The target is an NAD(P)-binding protein from leotiomyceta, or possibly one domain of it.

Target sequence: MQVLGSFFYAQLAAKQMTHQGDGGSIVMIASIAAHCAIPAQRVSIYGASKAAIKLLGKTLAVEMAPYNIRVNTLSPGFIRTQMSRQFSDIQDIFRSTPPLGRIGEREDLAMAVAYLLSKGASYTTGIDIAITGGLHNGRIDV

Starting minibinder: MSEDKKKLVKAVEKLLEIAFDGKFDGNKSPESFYKIDNKTFKLTIYKDISEDDILVIKIKEIDD

Modelled complex:
């Protein structure tokens, strides 16, 4: 079960940090559907998994706050990978569907992850950052 | 962006490359290190290889 597996790994990371007493920051990167994003498929399952991971992040953030451990999630949209290059027939969809008109790169995620891990985010816990080129709100036609 | 923040971003980029380009073997958690103001930080990535792959990235300050 996808949600259960993600929860298990997040609990392990949090438990290790709690055991060590050092505080810290955890970033869960939700929604890996960009690796399996076939248009017209599995949108409802994708949405449910994403919502569950965001809720898990919020719940862990509250539970871990007494230990000075922050927990946040990041929700990527379509992100270019080695696998996505193999599916040339869907490349136009990846390019045209996000409102920003391009597929995302892993570099588009790196600054947000770095922010959430950094001391600059010391008051930020239990939040999700969507990095989707606008896809999480739909298309903008005007 | 300061040199210290560039170091953190580069450490994150290295971990994301492993996770997104399929080099993650799942048997051990990749680690990346960076140093700021005489403090050393360790980034660790955890990945479940299930259908709903999710990355958990944690950061920890290391003494010495």

All structures and changes in binding described here are predicted, not measured.

Round 1 makes two replacements in the binder, D52E and K60T. D52, in a loop, rests against target Q2, while K60, in the third strand, hydrogen-bonds to target Q20 and forms a salt bridge with target D22. The predicted rank is essentially unchanged, so the starting design remains the parent sequence. Both new side chains only graze the target, suggesting that the polar contacts of K60 are not decisive.

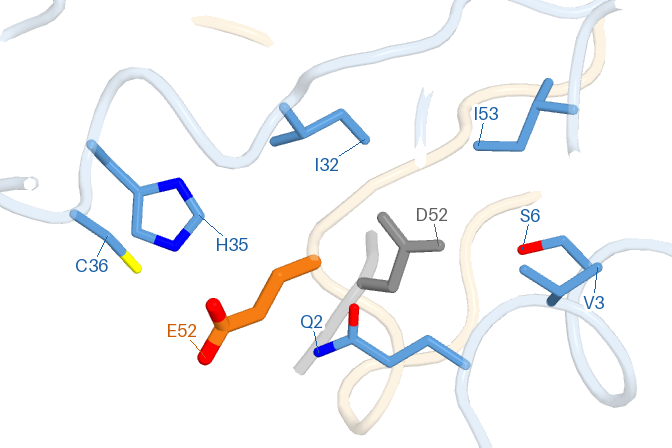
D52E near target Q2, I32, H35 and C36, with the old side chain gray, the new one orange and target residues blue. In every panel, a dashed line is a polar contact in that particular model; some don't hold up in repeat predictions, and the text doesn't count them.

Round 2 combines L8Y, D48S, E51M and L55F. On the target, L8 touches A114 and S118, D48 touches Y9, E51 makes a backbone hydrogen bond to Q2, and L55 pairs its backbone with I29. The variant comes out level and is not kept. Y8 hydrogen-bonds to the target backbone at A114, S48 largely withdraws, M51 meets target Q2 and S6, and F55 keeps the strand pairing. Gains and losses may cancel.

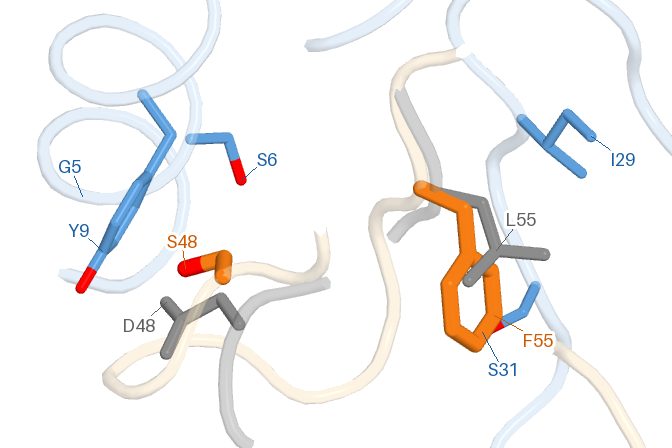
L55F and D48S with target G5, S6, Y9, I29 and S31.

Round 3 tests L55A alone, shortening a leucine that lies against target I29. The prediction hardly moves, and the parent sequence stands. Alanine gives up the side-chain contact but keeps the backbone hydrogen bond. Since phenylalanine keeps it too, this position probably contributes mainly through its backbone.

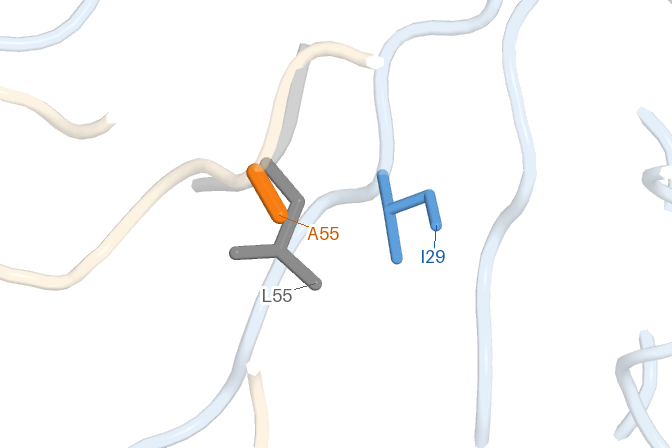
L55A beside target I29.

In round 4, K47N replaces a second-strand lysine that only brushes target Y9. The design ranks about the same and is set aside. Asparagine settles against that tyrosine, but the small polar side chain probably buries too little surface to matter.

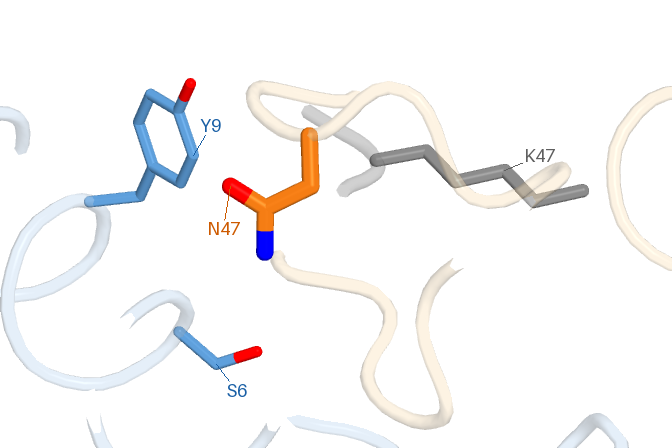
K47N with target S6 and Y9.

Round 5 brings E17D, K39W, I57F and I59Q. E17 lies against target R106, and K39 sits near the like charge of target K119. I57 and I59 pair with the target backbone at V27 and S25, and both touch target L117. No predicted gain or loss results, and none is retained. D17 forms a salt bridge with target R106 and W39 removes the charge repulsion, but the backbone bonds at 57 and 59 disappear. Better electrostatics may offset poorer strand pairing.

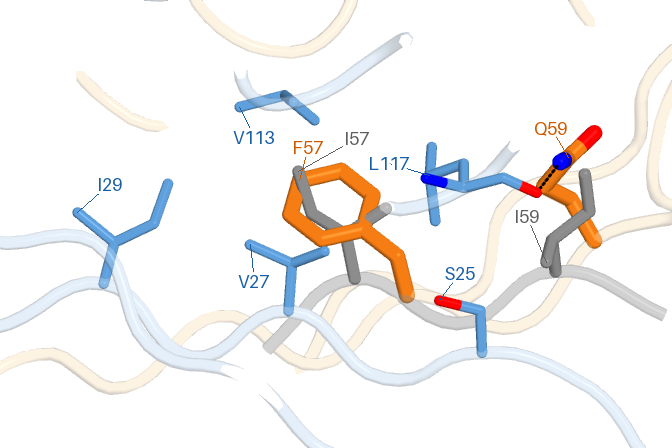
I57F and I59Q with target S25, V27, I29, V113 and L117.

Round 6 introduces D52P at the loop aspartate touching target Q2. It ties with the parent sequence, which stays. Proline makes only a glancing contact, as glutamate did, so the contact with Q2 appears dispensable.

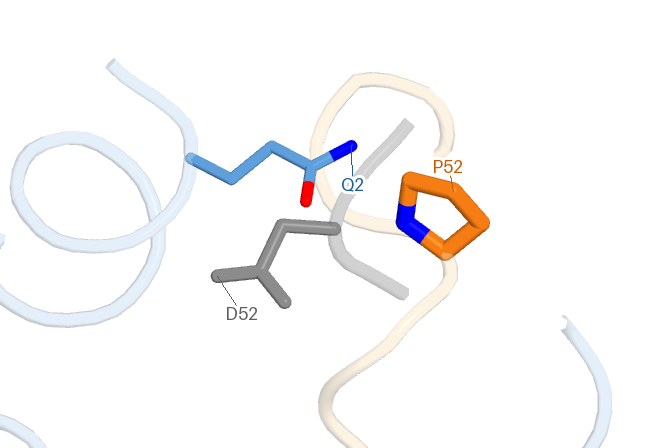
D52P near target Q2, with the old binder laid onto the new pose.

Round 7 makes V12L in the binder's helix, where valine nestles among target A110, V113 and A114. The predicted loss is large, and valine stays. The complex cannot be modelled reliably, so no new contacts can be read. A plausible explanation is that these small target residues let the helices approach closely, leaving no room for leucine's longer reach.

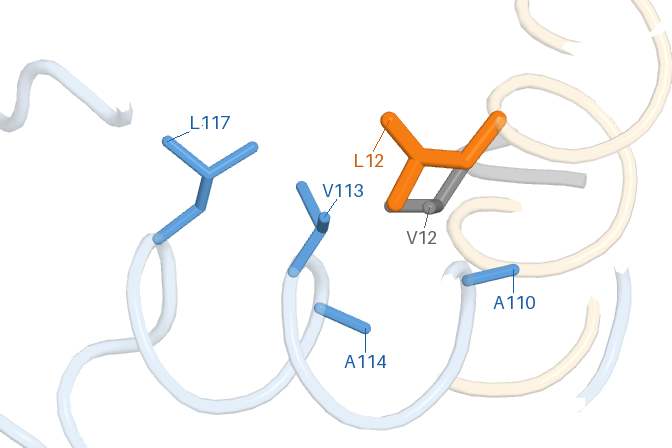
V12L with target A110, V113, A114 and L117.

Round 8 tries K5M, at a helix lysine with no lasting hold on the target. The variant ranks higher and becomes the parent sequence. Methionine lies against target A114 and Y115. Its flexible, uncharged side chain probably extends the hydrophobic stripe formed by binder L8, V9 and V12.

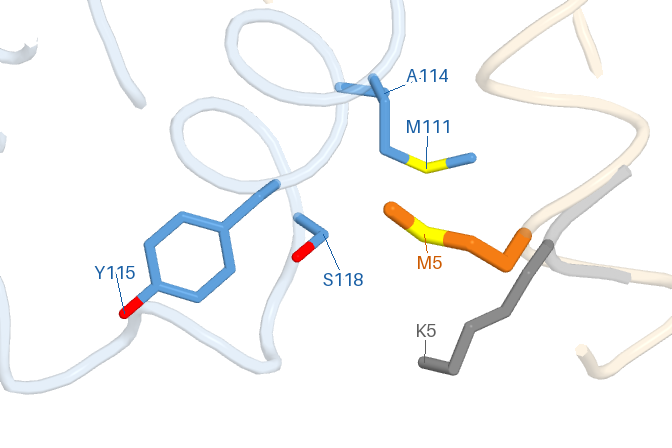
K5M with target M111, A114, Y115 and S118.

Round 9 combines V12I, E17Q, D21H and F41Y. V12 occupies its site among target A110, V113 and A114, E17 touches target R106, D21 now touches target Q82, and F41 has no consistent partner. The set comes out behind in the prediction and is dropped. I12 and Q17 keep their neighbours, H21 hydrogen-bonds to target Q82, and Y41 skims target K119, but binder contacts with target Y115 and L117 are lost. Crowding at 12 would fit the leucine result, though the cause is not isolated.

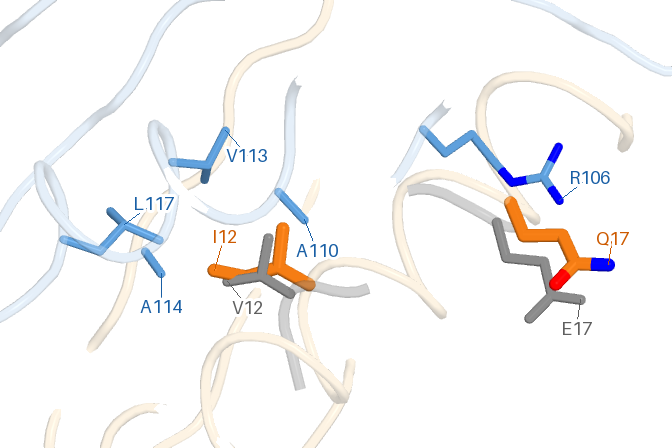
V12I and E17Q with target R106, A110, V113, A114 and L117.

Round 10 makes L8Y, D21Y, D53N and V56I. On the target, L8 covers A114 and S118, D21 meets Q82, D53 bonds backbone to backbone with S31, and V56 lightly touches I26 through M28. The result is a predicted loss, leaving the parent sequence in place. Y21 hydrogen-bonds to the target backbone at R80, and I56 reaches target Y9 and A10. However, N53 loses its backbone bond, Y8 leaves target S118, and M5 leaves target Y115. These losses may outweigh the additions.

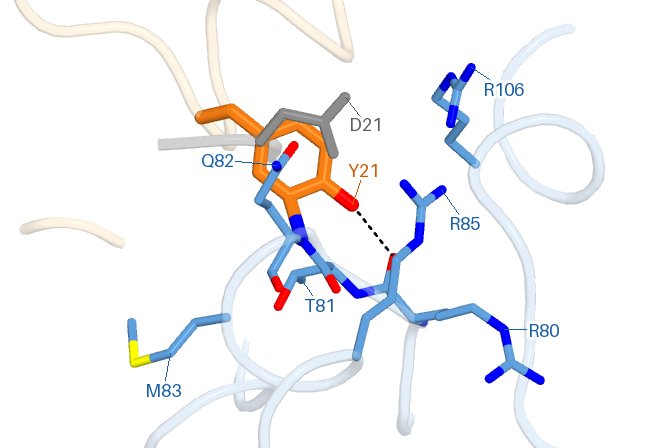
D21Y with target R80, T81, Q82 and R106.

Round 11 pairs E13D with I59M. E13 rests on target A110, while I59 bonds to the backbone of target S25 and touches target L117. The pair comes out ahead in the prediction, and both are carried forward. D13 forms a salt bridge with target R106, and M59 preserves the strand pairing and the L117 contact. The shorter acid may be better placed to meet the arginine, but neither replacement is tested alone.

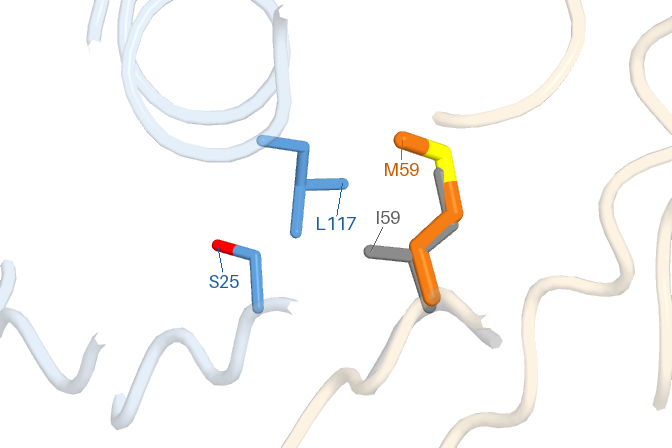
I59M with target S25 and L117.

Round 12 tests I49P and I54T. I49 is a loop residue without a regular partner, and I54 touches target S6 and I53. The ranking holds steady, and the parent sequence is unchanged. P49 meets target Y9, while T54 hydrogen-bonds to target S6, perhaps exchanging hydrophobic contact for a polar one of similar worth.

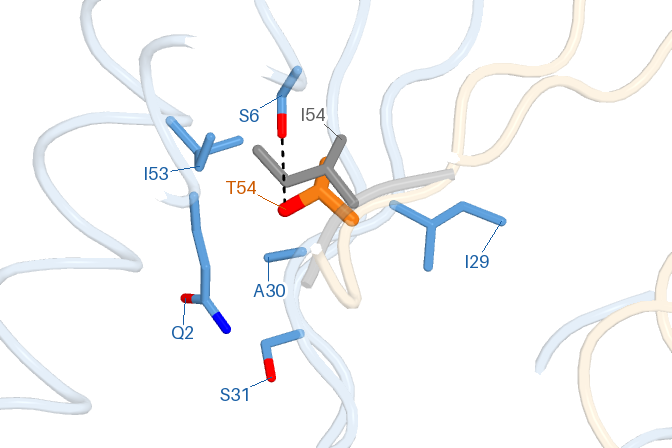
I54T with target S6, I29, S31 and I53.

Round 13 combines A11I, F20I, S50F and I54T. On the target, F20 spans I32, T81, R106 and L109, I54 touches S6 and I53, and S50 grazes Q2; A11 makes no sustained contact. This is a predicted gain, and all four enter the parent sequence. I20 keeps target I32 and T81, T54 touches only lightly, and I11 and F50 stay clear of the target. Binder D13 adds a backbone hydrogen bond to target R106, and binder I57 regains target L117. A smaller residue at 20 may let the helix seat better, but the credit cannot be assigned.

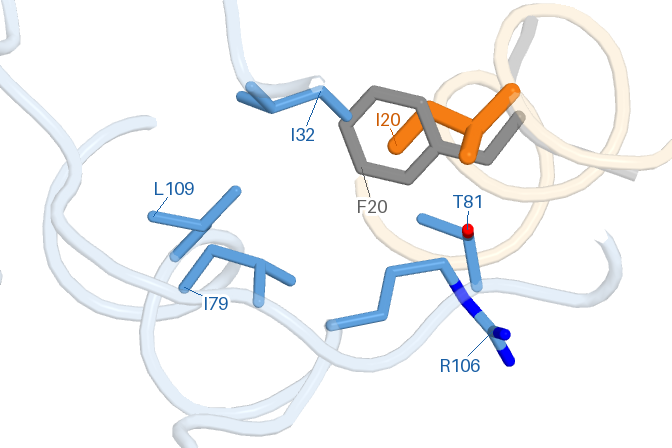
F20I with target I32, I79, T81, R106 and L109.

In round 14, L16V shortens a helix leucine lying across target R106, L109 and A110. The variant ranks lower, so leucine is retained. Valine scarcely reaches the target and probably leaves a gap, which a new salt bridge between binder E17 and target R106 does not make up for.

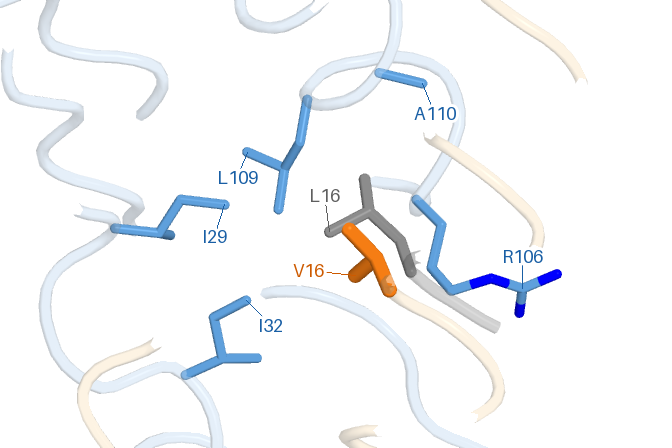
L16V with target I29, I32, R106, L109 and A110.

Round 15 makes K47F at the lysine that brushes target Y9. It falls behind in the prediction and is discarded. Phenylalanine touches target A33 instead, and binder L55 shifts from target I29 to I32. Because asparagine was tolerated here, the bulky ring may be disturbing how the strands sit.

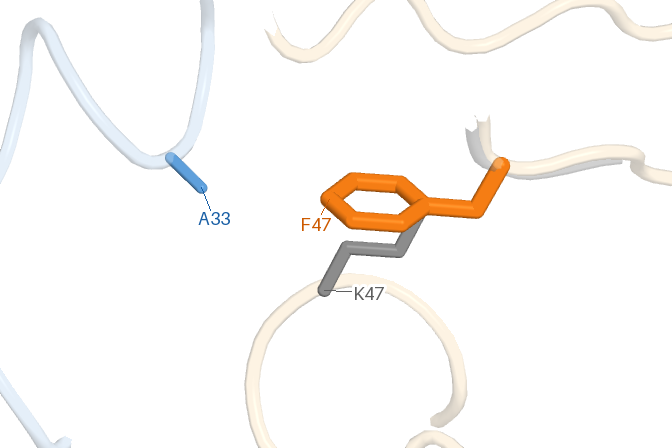
K47F beside target A33.

Round 16 brings M1Y, E51Y, D53Y and V56L. On the target, M1 touches M111, E51 touches G5, V56 touches A10, and D53 skims I29 and S31. The combination ranks lower and is not adopted. Y1 keeps its partner, Y51 has none, Y53 finds target A33, and L56 adds target I26 and M28. These contacts do not explain the predicted loss.

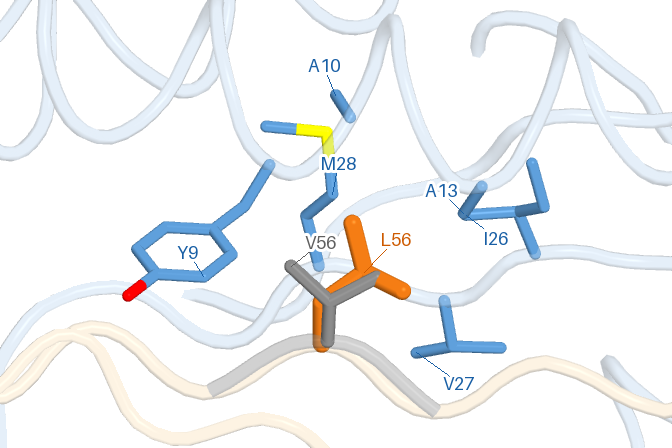
V56L with target A10, I26, V27 and M28.

Round 17 tries Y46F, at a second-strand tyrosine set against target Y9. The predicted standing is much the same, and tyrosine stays. Phenylalanine keeps the contact, suggesting that the hydroxyl adds little.

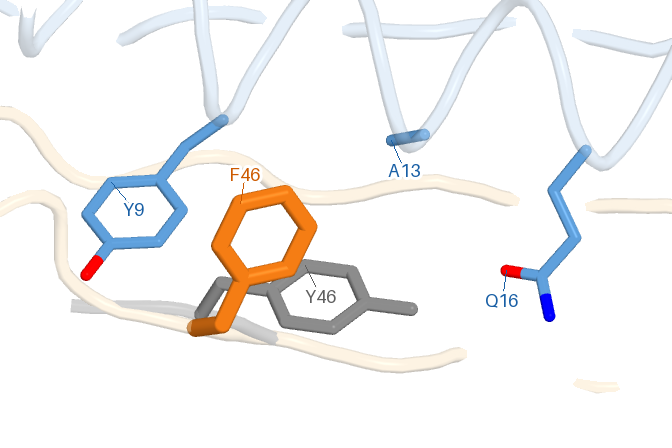
Y46F with target Y9, A13 and Q16.

Round 18 makes E61Q, where the third-strand glutamate only just reaches target D22. It draws level with the parent sequence and is not kept. Glutamine is equally peripheral, so the charge here probably matters little.

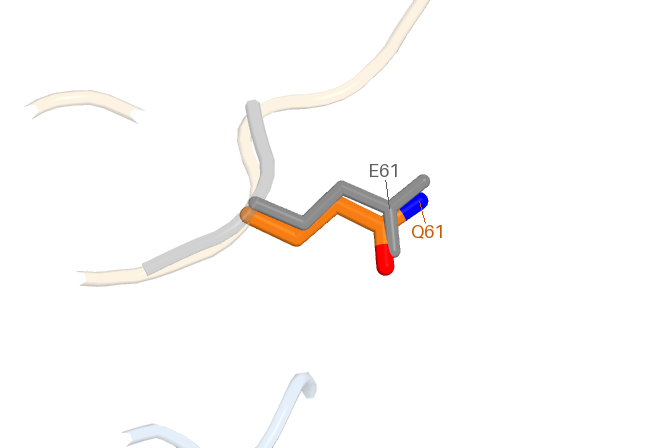
E61Q, with no target residue close enough to be drawn.

The best design is the one from round 13, carrying K5M, A11I, E13D, F20I, S50F, I54T and I59M. It ranks far higher than the start, with a confidently predicted interface.

Final sequence: MSEDMKKLVKIVDKLLEIAIDGKFDGNKSPESFYKIDNKTFKLTIYKDIFEDDTLVIKMKEIDD

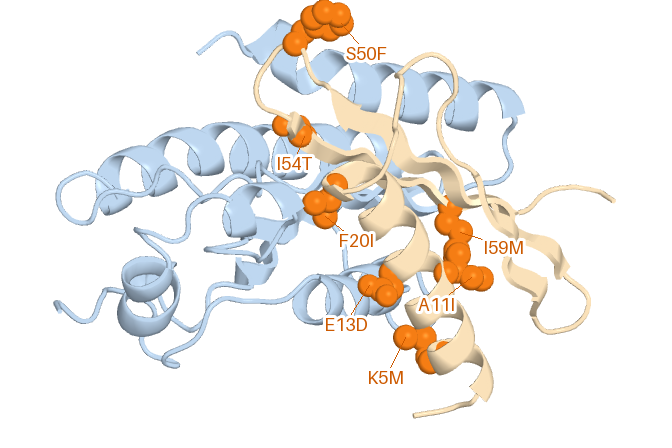
The final complex, with the target pale blue, the binder pale orange and side chains that differ from the start as orange spheres.

For this target, the predictions favor a helix with a closely fitted hydrophobic face against target L109 through S118. That means methionine at binder position 5, compact valine at 12 and leucine's full reach at 16, supported by L8 and V9. The favored design also has aspartate at 13 to meet target R106 and isoleucine at 20 against target I32 and T81, although both arrived with other replacements.

Beside the helix, binder positions 55, 57 and 59 pair their backbones with target I29, V27 and S25. Position 55 tolerates varied side chains, while hydrophobic ones at 57 and 59 cover target L117. An aromatic ring at 46 meets target Y9, and positions 52 and 61 appear permissive. The predictions argue against enlarging 12, shortening 16 or placing a bulky ring at 47, and they do not reliably reward added contacts at the margins.